The target is the RNA-binding protein KhpA from Bacilli.

Target sequence: MQKDVKELVLTIVKPLVTQPDEVSLELIEGEEFMEYHLKVAEGDIGRIIGRQGRIIQAIRTVVYFVPVEGKKVRLLVDQ

Starting antibody Fv, with heavy (HC) and light (LC) chains each numbered sequentially: VH: QVQLVQSGAEVKKPGASVKVSCKAFGYTFTSYNIHWVRQAPGQGLEWVGWIIPRDGDTNYAQKFQGRVTMTRDTSISTAYMELSRLRSDDTAVYYCARFDFNFNHLDIWGQGTMVTVSS VL: DIQMTQSPSSVSASVGDRVTIACRASESIVKFLNWYQQRPGKAPQLLIYAADTLQSGVPSRFSGSGSGTDFTLTINSLQPEDFATYYCQQNFGDTATFGGGTKLEIK

Modelled complex:
Amino acid sequence: MQKDVKELVLTIVKPLVTQPDEVSLELIEGEEFMEYHLKVAEGDIGRIIGRQGRIIQAIRTVVYFVPVEGKKVRLLVDQ
Amino acid sequence: QVQLVQSGAEVKKPGASVKVSCKAFGYTFTSYNIHWVRQAPGQGLEWVGWIIPRDGDTNYAQKFQGRVTMTRDTSISTAYMELSRLRSDDTAVYYCARFDFNFNHLDIWGQGTMVTVSS
Amino acid sequence: DIQMTQSPSSVSASVGDRVTIACRASESIVKFLNWYQQRPGKAPQLLIYAADTLQSGVPSRFSGSGSGTDFTLTINSLQPEDFATYYCQQNFGDTATFGGGTKLEIK
């Protein structure tokens, strides 16, 4: 479950950026949420967020569709 | 102490222009988008447009296309909305609001700027 | 543009009542729907985002549900401070459109 989400996020994000080796995802367990903190190279932040957040929203749409049990999943872009 | 502070109320005649400012405090201005929303007296919220402070890109509601211009000055963390060829039905409170792409919502709103258009 | 239709336009209810407000999008917005509360004379405040997620500090008597085109805001055990106007808003498309609002009046 958690491993599936992490693998999915990395699989989607790495081809979208110019520096795929700088992509990392840190899982932080909060009280209500399993928080996945995505970090990309500074020059790639705009690519991952997209115009008005359209790219990161599309990624979330796919990722949040994965059936999970327990705490809700939250995908955050670290800036 | 994250907040948006808007310029003061304006009274204008039909045909004039108005420029409302929205200054950001307590956060990195270029990391969030700014939306402008208006509300005529006794009416609902009406989206006017957004600006991306990082590069100045904008999108406007079709109703306002050709009359509204949104700009920003990143050196003073300030967004602007200018509305031209004012008419009486542009009388409204104009809000700026911060858009957070991590949560996809307008989480911080300015206090509003009343613009009155009367002859 | 994605049109947002909100109903009812107004509702009168008593303290302690359960109130339900509906919002319909003209096309699927998945779960990219927000709810805002606006008290008289104040700027709007965020209540719910992603259709069903409560903003920090919002009382648990507020809840949201729905996906696709049909969404609902529910207020359980209505309190006097809930007298306000409520707006839904989509943020799926390239624009951000609001519903027409629902004015909640307390009897």
């Amino acid at each position: 479950m958690q491993k599936d989400v992490k693998e999915l996020v990395l699989t989607i994000v790495k081809p979208l950026v110019t520096q795929p080796d700088e992509v990392s995802l840190e899982l932080i367990e909060g009280e209500e949420f399993m928080e996945y903190h995505l970090k990309v190279a500074e020059g790639d932040i705009g690519r991952i967020i997209g115009r008005q957040g359209r790219i990161i929203q599309a990624i979330r749409t796919v990722v949040y569709f994965v059936p999970v049990e327990g705490k809700k999943v939250r995908l955050l872009v670290d800036q | 102490q994250v907040q948006l502070v808007q310029s003061g109320a304006e009274v204008k005649k039909p045909g004039a222009s108005v420029k409302v400012s929205c200054k950001a405090f307590g956060y990195t201005f270029t990391s969030y988008n700014i939306h402008w929303v208006r509300q005529a007296p006794g009416q609902g919220l009406e989206w006017v447009g957004w600006i991306i402070p990082r590069d100045g890109d904008t999108n406007y509601a079709q109703k306002f296309q050709g009359r509204v211009t949104m700009t920003r000055d990143t050196s003073i963390s300030t967004a602007y909305m200018e509305l031209s060829r004012l008419r009486s039905d542009d009388t409204a409170v104009y809000y700026c609001a911060r858009f957070d792409f991590n949560f996809n919502h307008l989480d911080i709103w300015g206090q509003g700027t009343m613009v009155t258009v009367s002859s | 543009d994605i049109q947002m239709t909100q109903s009812p336009s107004s509702v009168s209810a008593s303290v302690g009542d359960r109130v339900t407000i509906a919002c319909r999008a003209s096309e699927s917005i998945v779960k990219f729907l927000n709810w805002y509360q606006q008290r008289p004379g104040k700027a709007p405040q965020l209540l719910i985002y992603a259709a069903d997620t409560l903003q920090s500090g919002v009382p648990s008597r507020f809840s949201g549900s729905g996906s696709g085109t049909d969404f609902t805001l529910t207020i359980n055990s209505l309190q006097p401070e809930d007298f306000a106007t409520y707006y839904c808003q989509q943020n799926f498309g390239d624009t951000a459109t609001f519903g027409g609002g629902t004015k909640l009046e307390i009897k």

Every structure and binding outcome here is a computed prediction, not a measurement.

## Mutant 1

The starting design is the first template, and it receives HC Phe99→Arg/HC His105→Val/LC Val30→Ile. HC Phe99 rests against target Gln52 and LC Val30 against target Thr61, while HC His105 has no lasting contact.

In this model, the edits appear to weaken binding, and they are dropped. HC Arg99 still meets Gln52 and adds a hydrogen bond to its backbone; the other two positions behave as before. These contacts do not explain the loss.

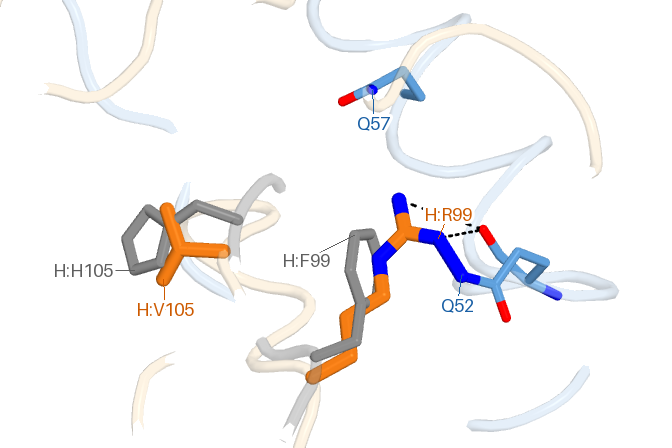
HC Phe99→Arg/HC His105→Val near target Gln52 and Gln57, with old side chains gray, new ones orange and target residues blue. Dashes in these pictures mark polar contacts in a single prediction; some don't hold up in repeat predictions, and the text doesn't count them.

## Mutant 2

Next comes HC Asp57→Leu/HC Phe101→Glu/HC Phe103→Pro. Asp57 forms a salt bridge with target Arg51. Phe101 lies against target Ile49 and Gly53, its backbone hydrogen-bonded to target Arg60, and Phe103 covers target Arg74 and Leu76.

Given these edits, the binder is predicted to bind far worse, so the template stands. No reliable bound structure emerges. Removing a charge pair and two aromatic rings plausibly costs too much, but the blame cannot be divided.

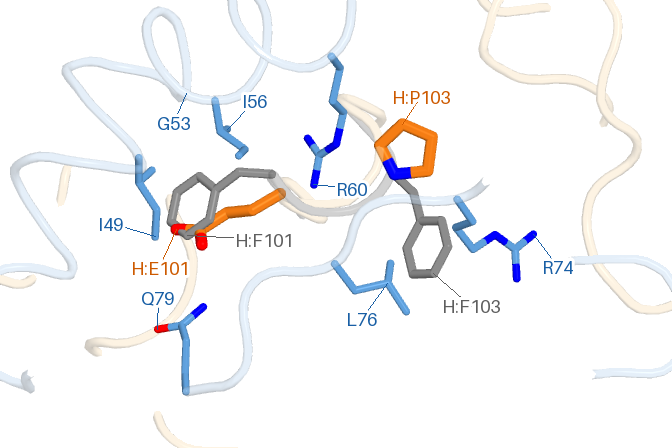
HC Phe101→Glu/HC Phe103→Pro overlaid on the template's pose, near target Ile49, Gly53, Arg60, Arg74 and Leu76.

## Mutant 3

The edits are HC Asp57→Tyr/HC Asn59→Asp/LC Phe32→Ile. HC Asp57 pairs with target Arg51, which HC Asn59 only grazes, and LC Phe32 touches target Gln57 and Thr61.

The prediction is a loss of affinity, and the set is discarded. HC Tyr57 touches Arg51 without a salt bridge, and LC Ile32 reaches only Gln57. Target Gln52 gains hydrogen bonds with HC Asp59 and the LC Asp94 backbone but loses HC Asn33, His35 and Phe99. The new bonds, including one from the HC Ser31 backbone to target Gln79, apparently fail to compensate.

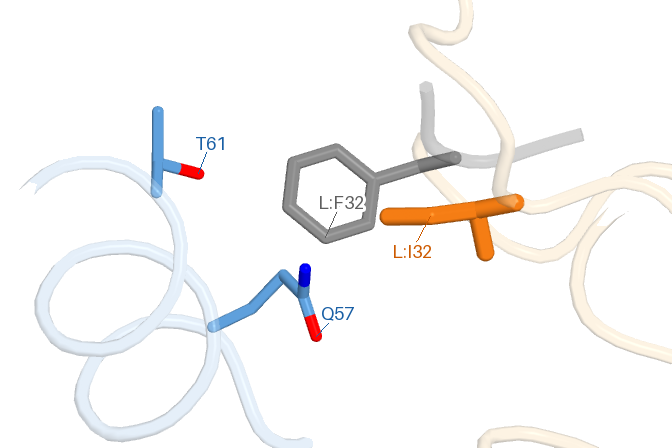
LC Phe32→Ile beside target Gln57 and Thr61.

## Mutant 4

HC Phe99→Met/HC Phe101→Arg/LC Val30→Glu replaces the ring on target Gln52, the ring on target Ile49 and Gly53, and the valine on target Thr61.

This combination is expected to worsen binding greatly and is not kept. Its placement on the target is too uncertain to give contacts. One possible cause is that HC Arg101 brings positive charge to a surface already rich in arginine, though that edit is not isolated.

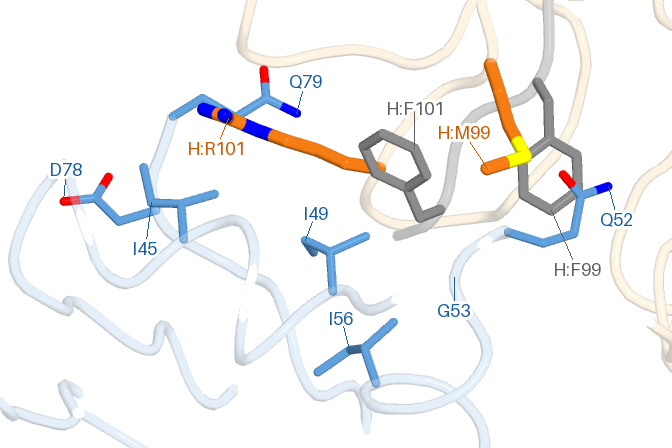
HC Phe101→Arg/HC Phe99→Met near target Ile49, Gln52, Gly53 and Ile56.

## Mutant 5

HC Asn59→Leu changes a residue that just brushes target Arg51.

The mutant is predicted to bind on par with the template, which stays. Leucine makes the same marginal contact. Since a polar amide and a hydrocarbon of similar size serve equally, this position probably contributes little.

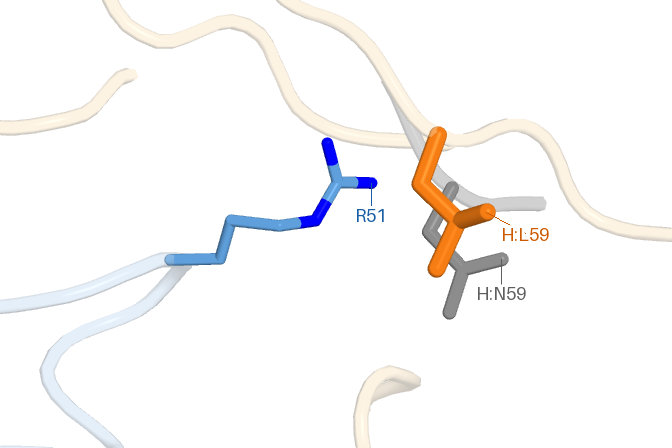
HC Asn59→Leu beside target Arg51.

## Mutant 6

HC Asn104→Asp puts a negative charge on a CDR-H3 residue that leans on target Gln57.

In silico, the edit should leave affinity about the same, and it is not adopted. HC Asp104 now forms a salt bridge with target Arg60 in place of the Gln57 contact. Charged groups must shed water to pair, which may cancel the benefit.

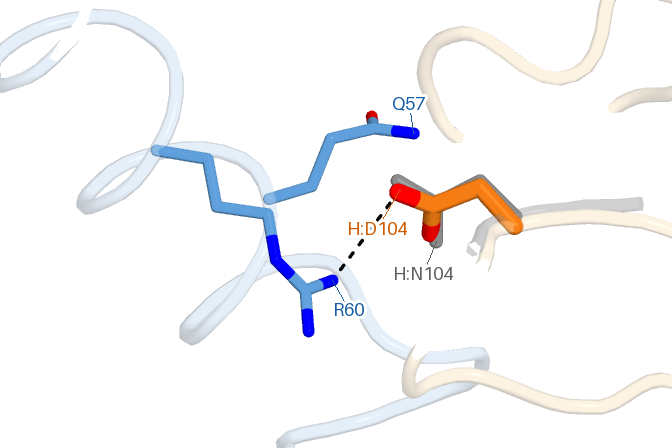
HC Asn104→Asp with target Gln57 and Arg60.

## Mutant 7

HC Asp57→Leu/HC Phe99→Glu/HC Phe101→Glu alters the salt-bridge partner of target Arg51 and the two rings that meet target Gln52, Ile49 and Gly53.

As modelled, the binder appears far worse at binding, and the template is retained. There is no trustworthy complex to inspect. Two nearby carboxylates may repel each other and substitute poorly for aromatic surface, and leucine cannot form the salt bridge.

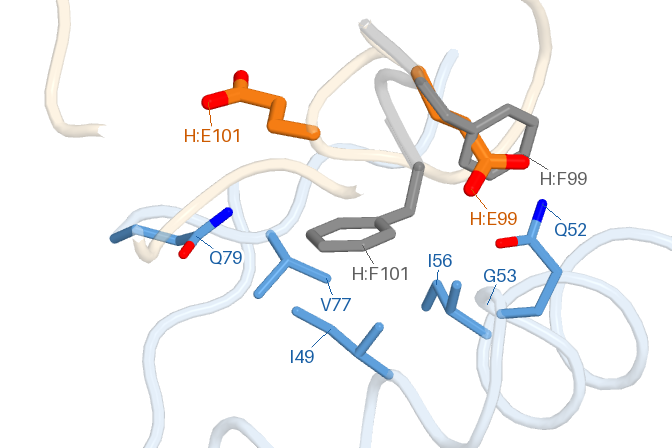
HC Phe101→Glu/HC Phe99→Glu overlaid on the template's pose, near target Ile49, Gln52 and Gly53.

## Mutant 8

HC His105→Tyr changes a CDR-H3 residue that makes no consistent contact with the target.

With this edit, the binder is expected to bind much as before, so histidine stays. Tyrosine does not engage the target either, which probably explains the indifference. A residue can belong to a binding loop without being part of the interface.

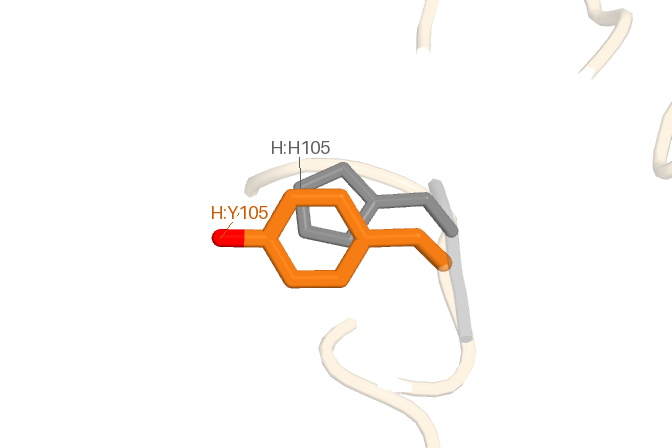
HC His105→Tyr, with no target residue close enough to draw.

## Mutant 9

HC Phe101→Tyr adds a hydroxyl to the ring that sits on target Ile49 and Gly53.

Predicted affinity is roughly level, and the template is unchanged. HC Tyr101 keeps the Ile49 contact and the backbone bond to target Arg60, loses Gly53, and hydrogen-bonds to target Gln79. The shared aromatic ring seems to matter more than the added bond.

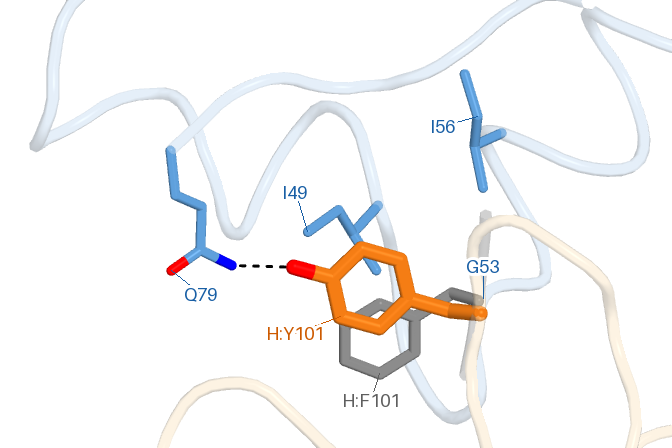
HC Phe101→Tyr among target Ile49, Gly53, Ile56 and Gln79.

## Mutant 10

The edits are HC Asn59→Leu/LC Phe32→Tyr/LC Asp94→Glu. HC Asn59 skims target Arg51, LC Phe32 meets target Gln57 and Thr61, and LC Asp94 forms salt bridges with target Arg51 and Arg54.

This set improves predicted binding and becomes the template. HC Leu59 remains peripheral, and LC Tyr32 touches only Gln57. LC Glu94 keeps the bridge to target Arg51 and simply rests against target Arg54. Because Leu59 alone is neutral, the LC edits are the likelier source, but neither is isolated and the contacts show no obvious gain.

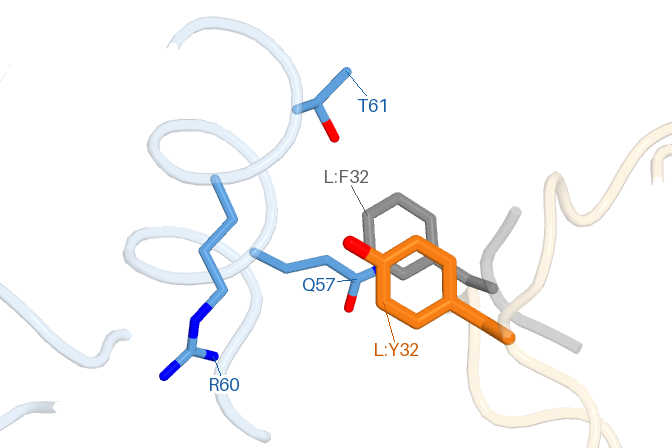
LC Phe32→Tyr near target Gln57, Arg60 and Thr61.

## Mutant 11

HC Asn104→Asp is tried on the new template, where the asparagine only grazes target Gln57 and Arg60.

The mutant is expected to bind about as well as the template and is set aside. The salt bridge to Arg60 forms again, while the LC Phe92 backbone loses a hydrogen bond to target Gln57. On both templates, this added charge pair looks like an even trade.

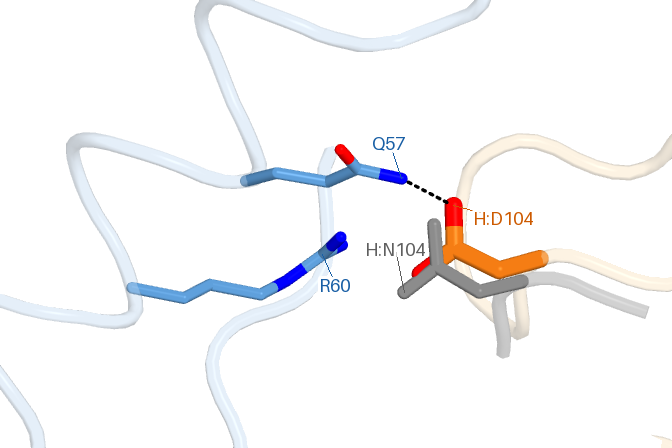
HC Asn104→Asp beside target Gln57 and Arg60.

## Mutant 12

HC Phe101→Glu now comes alone. In this template the ring touches target Ile49, Gln52 and Gly53, and the residue's backbone bonds to target Arg60.

By computation, the edit should lower affinity, so phenylalanine stays. Glutamate touches the same three residues and bonds to the Gln52 backbone, but the Arg60 bond disappears. The LC Phe92 bond to target Gln57 also goes, a loss that mutant 11 tolerates. A carboxylate probably suits the nonpolar surface of Ile49 less well than either aromatic ring.

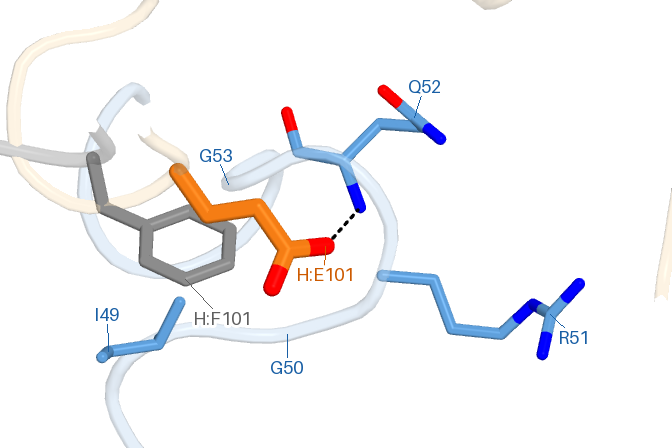
HC Phe101→Glu against the target stretch from Ile49 to Gly53.

## Mutant 13

Next is HC Phe103→Pro/LC Tyr32→Phe/LC Thr95→Tyr. HC Phe103 lies over target Arg74 and Leu76, LC Tyr32 touches target Gln57, and LC Thr95 has no stable target partner.

The model suggests poorer binding, and none of the edits is kept. HC Pro103 gives up both contacts and merely brushes target Arg60. LC Phe32 meets target Gln57, Arg60 and Thr61, while LC Tyr95 stays unengaged. HC Asn102 and Asn104 gain contacts, and LC Phe92 loses its bond to Gln57. The missing HC ring is a reasonable suspect, although reversing the LC Tyr32 edit may also matter.

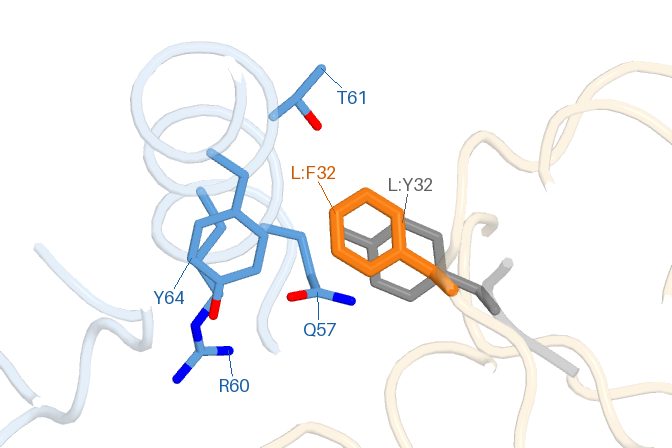
LC Tyr32→Phe near target Gln57, Arg60, Thr61 and Tyr64.

## Mutant 14

HC Ile52→Glu replaces a branched, nonpolar CDR-H2 side chain that rests on target Arg51.

Given this edit, the binder is predicted to bind far better, and the mutant becomes the template. HC Glu52 hydrogen-bonds to the backbone of target Gln52, and HC Ser31 gains packing against target Gln79. No salt bridge to Arg51 appears. The longer side chain probably engages this part of the target more effectively than isoleucine can.

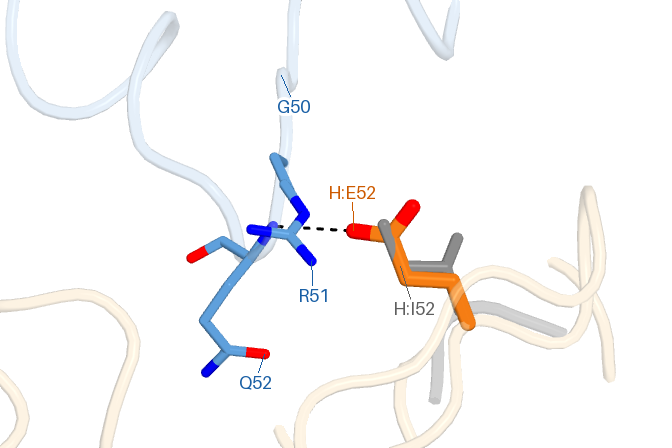
HC Ile52→Glu beside target Gly50, Arg51 and Gln52.

## Mutant 15

HC Phe103→Thr puts a small polar residue in place of the ring covering target Arg74 and Leu76.

The result is a predicted affinity loss, so the template holds. Threonine scarcely reaches Arg74 and leaves Leu76, although LC Tyr32 gains hydrogen bonds to target Thr61 and the target Gln57 backbone. Together with the proline in mutant 13, this suggests that the target's strand needs a broad side chain over it.

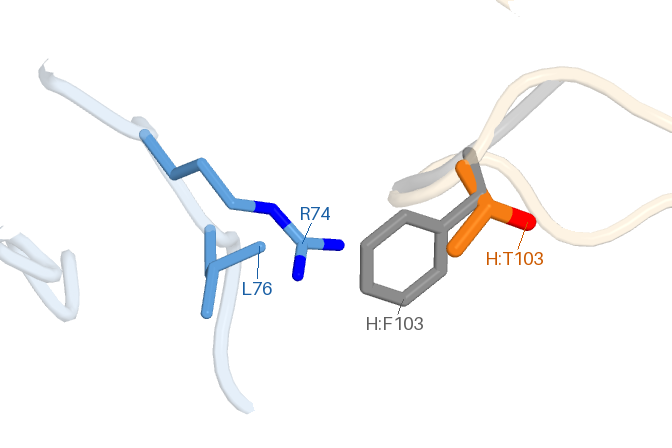
HC Phe103→Thr with target Arg74 and Leu76.

## Mutant 16

HC Asn102→Glu lengthens and charges a residue that touches target Leu76 and hydrogen-bonds to both target Arg60 and the target Val77 backbone.

This edit sharply worsens computed binding and is dropped. Glutamate retains the Leu76 and Val77 contacts but loses Arg60, despite their opposite charges. HC Ser31 loses its backbone bond to target Gln79, while HC Arg54 pairs with target Glu42 and LC Tyr32 bonds to target Thr61. Asparagine's short amide, both donor and acceptor, probably fits better between the target's helix and strand.

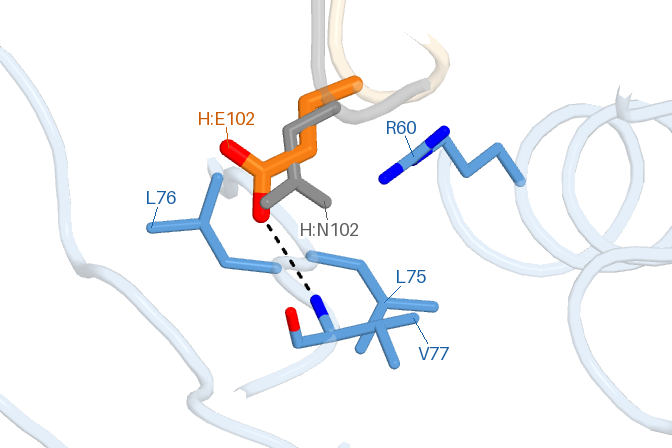
HC Asn102→Glu among target Arg60, Leu75, Leu76 and Val77.

## Mutant 17

HC Glu52→Trp exchanges the carboxylate bonded to the target Gln52 backbone for a large aromatic ring.

The mutant is predicted to bind more strongly than the template and replaces it. HC Trp52 gives up the hydrogen bond and lies against target Gly46 and Ile49, while HC Arg54 gains a salt bridge with target Glu42. Glycine leaves room on a helix surface, which the flat indole plausibly fills. Glutamate and tryptophan both extend farther than isoleucine, so reach may matter more here than charge.

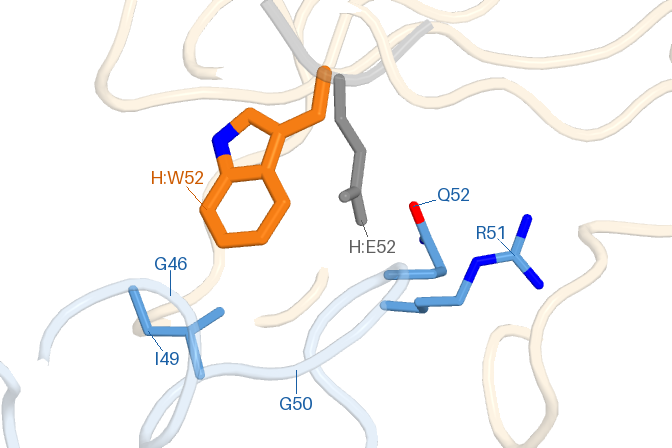
HC Glu52→Trp near target Gly46, Ile49, Arg51 and Gln52.

## What KhpA wants from a binder

The best design overall is mutant 17, predicted to bind far better than the start. It carries HC Ile52→Trp/HC Asn59→Leu/LC Phe32→Tyr/LC Asp94→Glu.

Final sequence: VH: QVQLVQSGAEVKKPGASVKVSCKAFGYTFTSYNIHWVRQAPGQGLEWVGWIWPRDGDTLYAQKFQGRVTMTRDTSISTAYMELSRLRSDDTAVYYCARFDFNFNHLDIWGQGTMVTVSS VL: DIQMTQSPSSVSASVGDRVTIACRASESIVKYLNWYQQRPGKAPQLLIYAADTLQSGVPSRFSGSGSGTDFTLTINSLQPEDFATYYCQQNFGETATFGGGTKLEIK

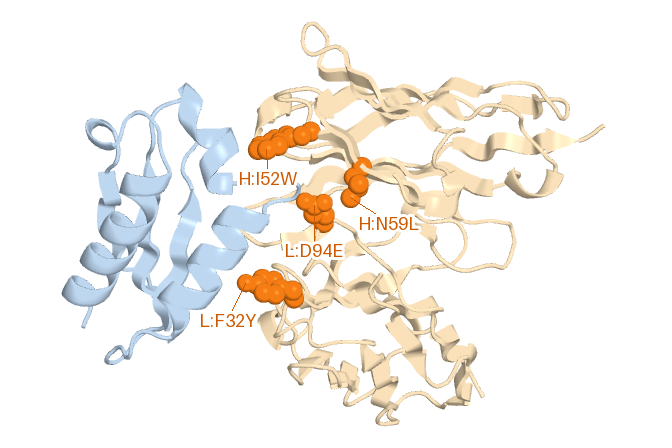
The whole final complex, with the target pale blue, the binder pale orange and side chains that differ from the start as orange spheres.

The predictions favor two aromatic residues flanking a short amide in CDR-H3. Phe or Tyr at HC 101 covers target Ile49, Asn at HC 102 links target Arg60 to the Val77 backbone, and Phe at HC 103 covers target Arg74 and Leu76. At HC 52 they favor a far-reaching side chain, with Trp against target Gly46 and Ile49 the best of those tried.

The target's loop is held by a mix of polar and aromatic partners. Target Gln52 hydrogen-bonds to HC Asn33 and His35 and rests against HC Trp50 and Phe99, while target Arg51 pairs with the acidic HC Asp57 and LC Glu94. Nearby, LC Tyr32 meets target Gln57. These preferences are less certain, since they rest on modelled contacts or combined edits.

The predictions argue against glutamate at HC 101 or 102 and against small residues at HC 103, and they are indifferent to the single edits tried at HC 59, 104 and 105. Although the site is rich in arginine, added negative charge improves predicted binding only at HC 52, and even there a well-placed ring does better.